# Side-chain replacements in a minibinder against a DUF3168 domain-containing protein

The starting design was a 63-residue minibinder, modelled against a loop-rich surface of its target, a DUF3168 domain-containing protein.

Starting design: SKRKRLVDTISIFLDPEQERELRERIKEVNATKGAEVKMVKKKDSNGREYYVITSYELIDEDN

Target sequence: MIELALKAALERLTGLDVYPLLLPDELQEGITYQCISDPELYAGLLRTGLIAGRFQIAIYLLNDYTRLLQLDKKISAEWTAIVHGQLEGFPVQNVVRGGIQQSKSVLTSGNIQYRLVRDFTFHYRDASP

Computed backbone of the complex, before any changes:
Amino acid sequence: MIELALKAALERLTGLDVYPLLLPDELQEGITYQCISDPELYAGLLRTGLIAGRFQIAIYLLNDYTRLLQLDKKISAEWTAIVHGQLEGFPVQNVVRGGIQQSKSVLTSGNIQYRLVRDFTFHYRDASP
Amino acid sequence: SKRKRLVDTISIFLDPEQERELRERIKEVNATKGAEVKMVKKKDSNGREYYVITSYELIDEDN
């Protein structure tokens, strides 16, 4: 599954713990991922056999906005370089960087939690047998 | 006689097996005579090969 490859890649690139959908309530730093769309690509009546999987990656860091931006750039640089390649062993045709959303919250501890969400679209072959 | 209406243009990266499969599907779609699909190999500024697929709908003017 591409989700397992996403998790492994994010852990390797960032050193942060990675979770599906939501960061556990007790954690203040980490990464989440979520598939928000995965249609098959068509050109009119032509089925391409490729899935356009759009994933939102959310990075949460305390007190260090510069590192947050550096991690986004590192992930983006590595993933957008994939052309006829692999993501942690999962075959990927290419990756397109999408939009960005950013926010911050002041926690009860007084720490500032920064959040950066980046969209990526992965094109990959449908692996259904 | 039929005229063509542009429906879609997409750009994708394909390995050789995927290219072969897609060219066969294009032949099948074109054989229906309701559509015309073309696929052209291109290179980007970094020398990476990709494919531009253009799809047209064939519209019957007699009707």

The binder's first and third strands and first helix gathered around the target loop running from Leu41 to Gly49. Nearby, binder Phe13 lay against target Val83, His84 and Asn94, while binder Glu21 formed a salt bridge with target Arg125. All structures and outcomes described here were computed rather than measured, and real binding may differ.

## Trial 1: Q18A

Per the model, binding after Q18A moved sharply upward from the starting design. Gln18, in the binder's first helix, had hydrogen-bonded to target Gln93. Alanine gave up that bond but stayed against target Arg125, while binder Asp15 gained a backbone hydrogen bond to Gln93 and binder Leu14 reached target Leu50. The smaller side chain probably let the neighbouring loop settle closer. Ala18 was carried forward.

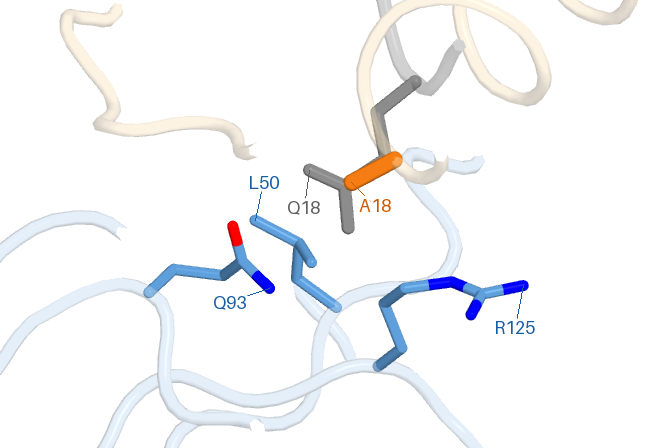
Q18A beside target Leu50, Gln93 and Arg125, with the old side chain gray, the new one orange and target residues blue. Throughout, dashed lines are the polar contacts of just the one model drawn; the discussion ignores those that don't recur across predictions.

## Trial 2: A18L, E24K, T54D

The predicted effect of A18L, E24K and T54D on binding was strongly detrimental, and they were discarded. The variant could not be placed reliably. Of the original residues, only binder Ala18 had steadily touched the target, at Arg125. Leucine may have crowded that spot, although either charge change could also have contributed.

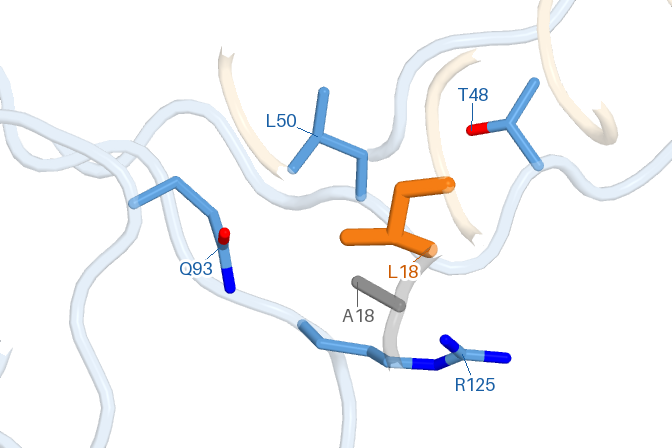
A18L with target Thr48, Leu50, Gln93 and Arg125.

## Trial 3: D15Y, I26L, R48L

With D15Y, I26L and R48L, affinity was expected to fall steeply, and none was kept. Binder Asp15 had hydrogen-bonded to target Gln93, while binder Ile26 and Arg48 had touched target Leu46 and Val83, respectively. With all three altered and no dependable bound structure, the cause remained unresolved.

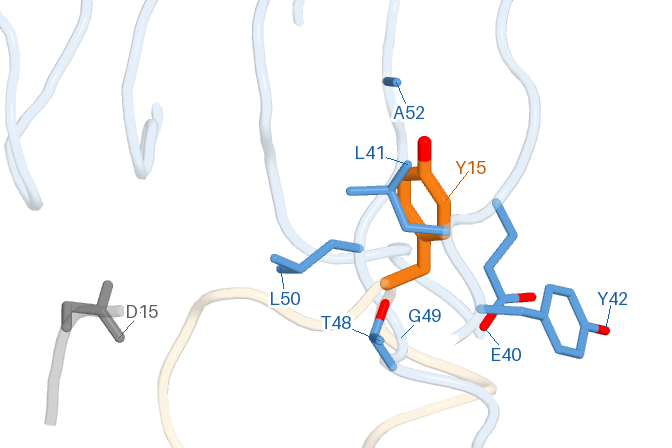
D15Y, laid onto the earlier design's pose, with target Glu40 to Tyr42, Thr48 to Leu50, and Ala52.

## Trial 4: F13Y, K33G, G34K

The next replacements were F13Y, K33G and G34K, all in binder loops. Relative to the best design so far, predicted affinity was raised. Tyrosine preserved the ring's contacts with target Val83, His84 and Asn94 and added Gln93, a largely polar setting that could suit its hydroxyl. Binder position 33 still made no lasting contact, Lys34 grazed target Leu45, and binder Val29 settled against that same leucine. All three were carried forward, their contributions unseparated.

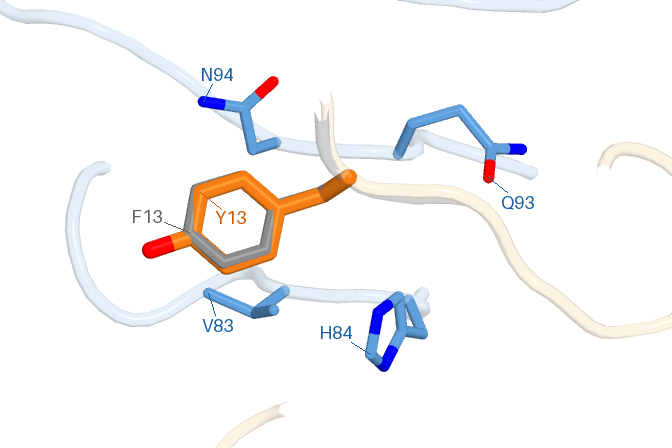
F13Y with target Val83, His84, Gln93 and Asn94.

## Trial 5: V7N, A18Q, S55W

The binder with V7N, A18Q and S55W was a much weaker predicted hit than the best design so far and was dropped. No trustworthy pose emerged. Binder Val7 had only brushed target Gly44, but Ser55 had hydrogen-bonded to the backbone of target Ala43, where tryptophan may not fit. A18Q also reversed the beneficial first replacement.

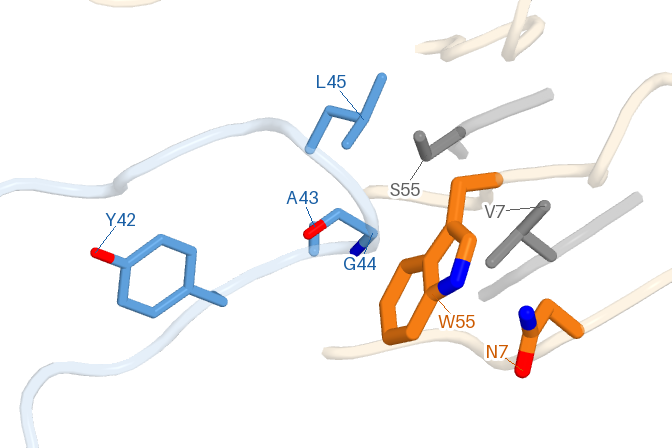
S55W and V7N with target Tyr42, Ala43, Gly44 and Leu45.

## Trial 6: Y13Q, D15S

Modelled binding after Y13Q and D15S moved far downward, so neither was retained. Binder Gln13 hydrogen-bonded to target Asn94 but lost the ring's contacts with His84 and Gln93, while binder Ser15 preserved aspartate's hydrogen bonds to target Gln93. Binder Glu49 also lost its backbone bond to target His84. This suggested, without isolating it, a need for broad aromatic packing at position 13.

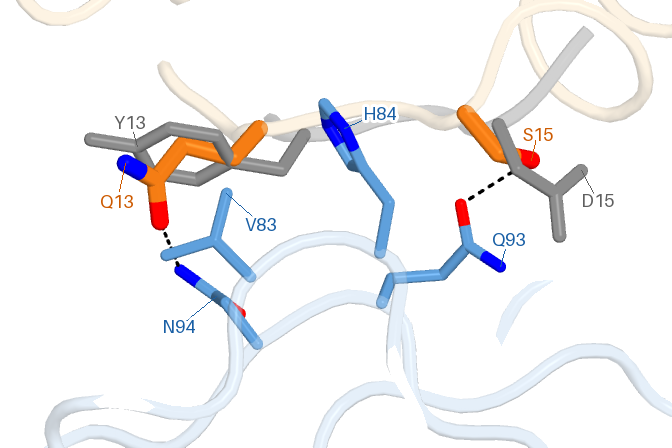
Y13Q and D15S with target Val83, His84, Gln93 and Asn94.

## Trial 7: V7N, Y13W, K34W

The computed effect of V7N, Y13W and K34W was severely detrimental, and they were set aside. The binder's placement became uncertain. Its Val7 and Lys34 had merely skimmed target Gly44 and Leu45, whereas Tyr13 had been closely engaged. Tryptophan might have been too large for the tyrosine's site, but the other replacements could not be excluded as causes.

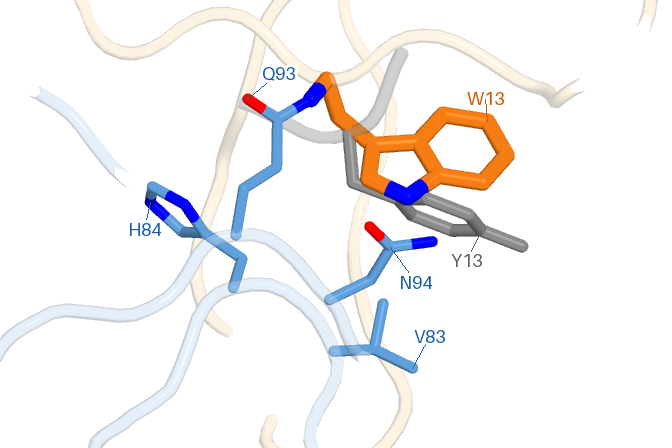
Y13W with target Val83, His84, Gln93 and Asn94.

## Trial 8: L22V

With L22V, affinity was expected to hold about steady, and the best design so far stood. Leucine in the binder's first helix had touched target Leu46 and Thr48, while the shorter valine reached only Thr48. The Leu46 contact from this position appeared dispensable.

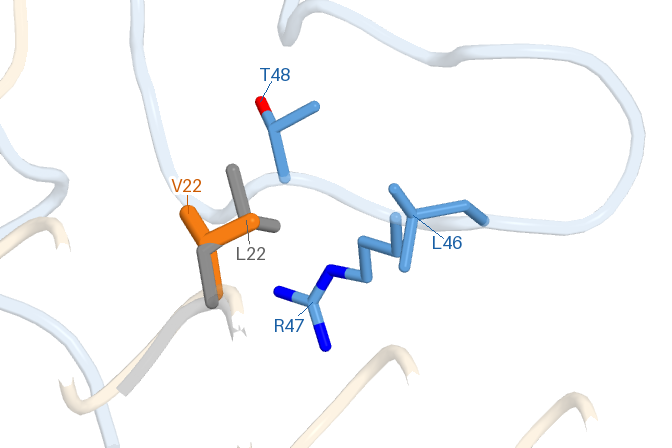
L22V with target Leu46, Arg47 and Thr48.

## Trial 9: L22V, S55A

L22V then returned alongside S55A. Predicted affinity was raised, and both were carried forward. Binder Val22 again touched only target Thr48. On the binder's third strand, Ala55 lost serine's hydrogen bond to the backbone of target Ala43 but still rested against that residue. Because L22V alone had been neutral, the gain pointed to S55A, at least alongside valine. Serine's bond may not have repaid the cost of stripping water from its hydroxyl.

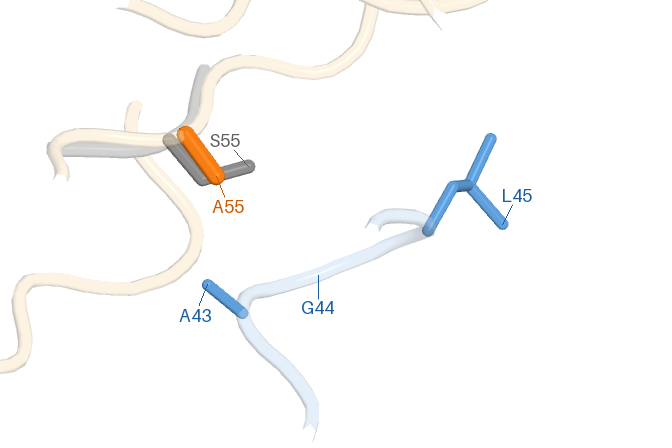
S55A with target Ala43, Gly44 and Leu45.

## Trial 10: R48K

The binder with R48K was a comparable predicted hit to the best design so far, which kept arginine. Both residues leaned from the binder's third strand onto target Val83, suggesting that either long, positively charged side chain could serve.

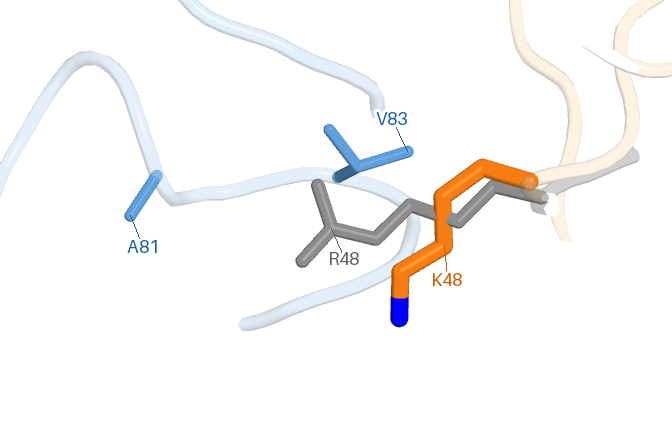
R48K with target Ala81 and Val83.

## Trial 11: R25Q

Per the model, binding after R25Q moved steeply downward, and arginine stayed. Arg25, in the binder's first helix, had lain against target Thr48, close to the like charge of target Arg47. Glutamine removed that repulsion, touched target Leu46 and hydrogen-bonded to the Arg47 backbone. However, binder Asp8, Tyr13 and Leu14 lost their respective contacts with target Ala43, His84 and Leu50. Although other contacts formed, the locally attractive change seemed to shift the wider interface unfavourably.

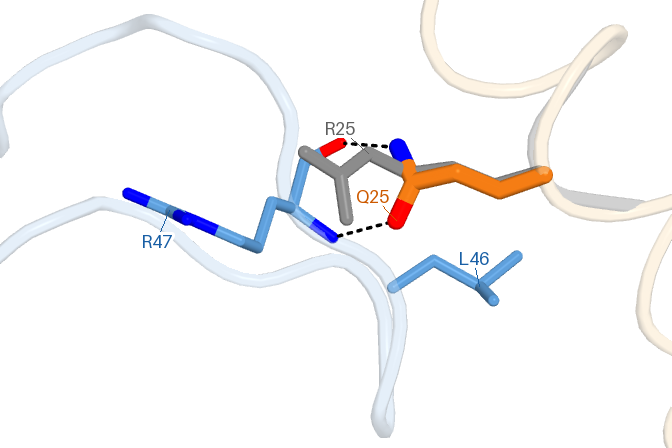
R25Q with target Leu46 and Arg47, the old binder laid onto the new pose.

## Trial 12: I10P, I12V

The predicted effect of I10P and I12V was strongly detrimental, and neither was kept. Binder Pro10 still touched target Ala43, and Val12 met target Leu50, which isoleucine had only grazed. Binder Asp8 and Ala35, however, lost target Ala43 and Leu45, respectively. Proline lacks a backbone amide hydrogen and may have distorted the first strand, though it was not tested alone.

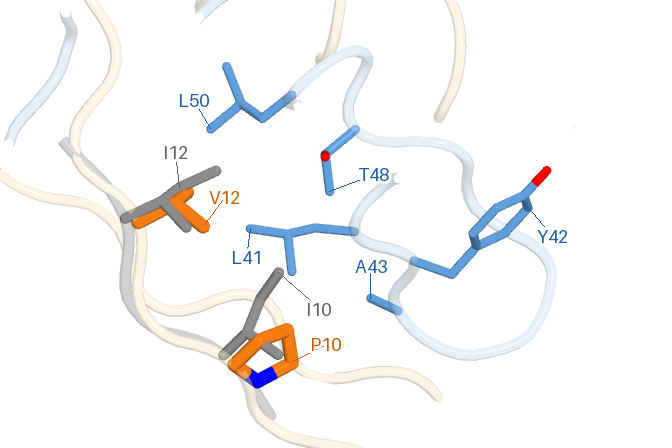
I10P and I12V with target Leu41, Tyr42, Ala43, Thr48 and Leu50.

## Trial 13: E21W, V22L

With E21W and V22L, affinity was expected to fall substantially, and the pair was discarded. Binder Trp21 exchanged the salt bridge to target Arg125 for packing against Thr48 and Gly49, while binder Leu22 regained target Leu46. Since leucine and valine had earlier been interchangeable, E21W was the likelier cause, plausibly through the lost charge pairing.

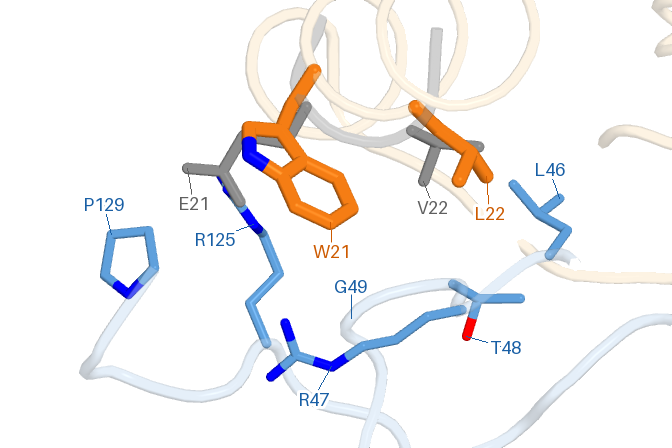
E21W and V22L with target Leu46 to Gly49, Arg125 and Pro129.

## Trial 14: V22H, R48K

Next came V22H with R48K. Predicted affinity was greatly lowered, and neither was retained. Binder Val22 and Arg48 had touched target Thr48 and Val83, respectively, but the variant found no convincing pose. R48K alone had been tolerated, implicating histidine, whose polar ring probably fitted poorly where aliphatic side chains had served.

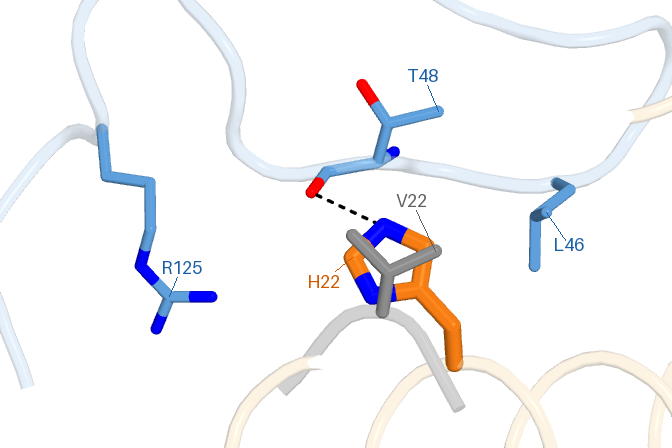
V22H with target Leu46, Thr48 and Arg125.

## Trial 15: E17I, T54N

The binder with E17I and T54N was a stronger predicted hit than the best design so far, and both were carried forward. In the binder's first helix, Ile17 gave up glutamate's salt bridge to target Arg125 but still lay against that side chain. Position 54, on the third strand, had no lasting target contact before or after. Binder Asp8 gained a hydrogen bond to the backbone of target Gly44, and binder Asp15 packed against target His84 and Gln93. These contacts did not reveal which replacement helped.

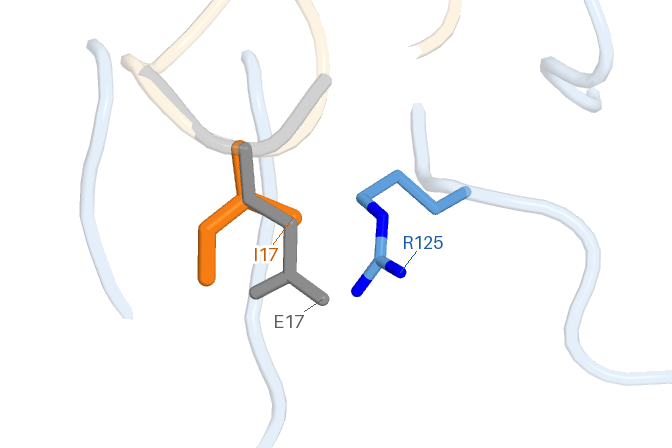
E17I with target Arg125.

## Trial 16: Y13H, A55I

Modelled binding after Y13H and A55I moved far downward, and both were dropped. Binder His13 kept tyrosine's partners and added target Gln93, while binder Ile55 reached target Leu46 as well as Ala43. Binder Ala35 and Val37 lost target Leu45 and Leu46, respectively. Isoleucine may have wedged the second strand away, or histidine may have packed less well.

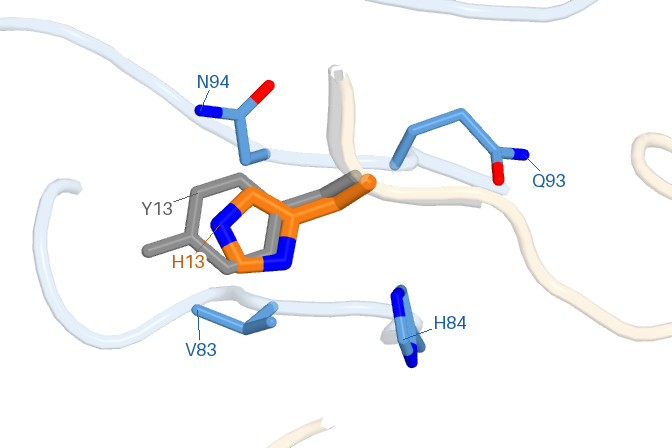
Y13H with target Val83, His84, Gln93 and Asn94.

## The final design and the target's preferences

The best design overall came from trial 15. It carried F13Y, E17I, Q18A, L22V, K33G, G34K, T54N and S55A, and was predicted to bind far better than the start, with a confidently modelled interface.

Final sequence: SKRKRLVDTISIYLDPIAEREVRERIKEVNATGKAEVKMVKKKDSNGREYYVINAYELIDEDN

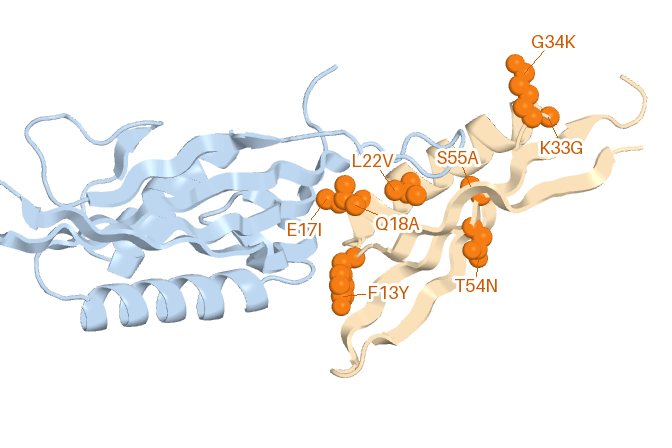
The final complex, with the target pale blue, the binder pale orange and side chains that differ from the start as orange spheres.

The predictions favoured a binder that covered target Ala43, Leu45 and Leu46 with aliphatic side chains, including its Ile10, Ile26, Val29 and Ile53, while its Asp15 hydrogen-bonded to target Gln93. They preferred small alanines at binder positions 18 and 55, tyrosine at 13 against target Val83, His84 and Asn94, glutamate at 21 opposite target Arg125, and arginine at 25. Binder position 17 accepted isoleucine, 22 valine or leucine, and 48 arginine or lysine.

They disfavoured glutamine at binder positions 18 and 25. On the less certain evidence of combined replacements, they also argued against bulk at 18 or 55, proline at 10, tryptophan at 21, histidine at 22, and glutamine, histidine or tryptophan at 13. Overall, predicted binding depended more on close fit across the target's loops than on adding individual hydrogen bonds.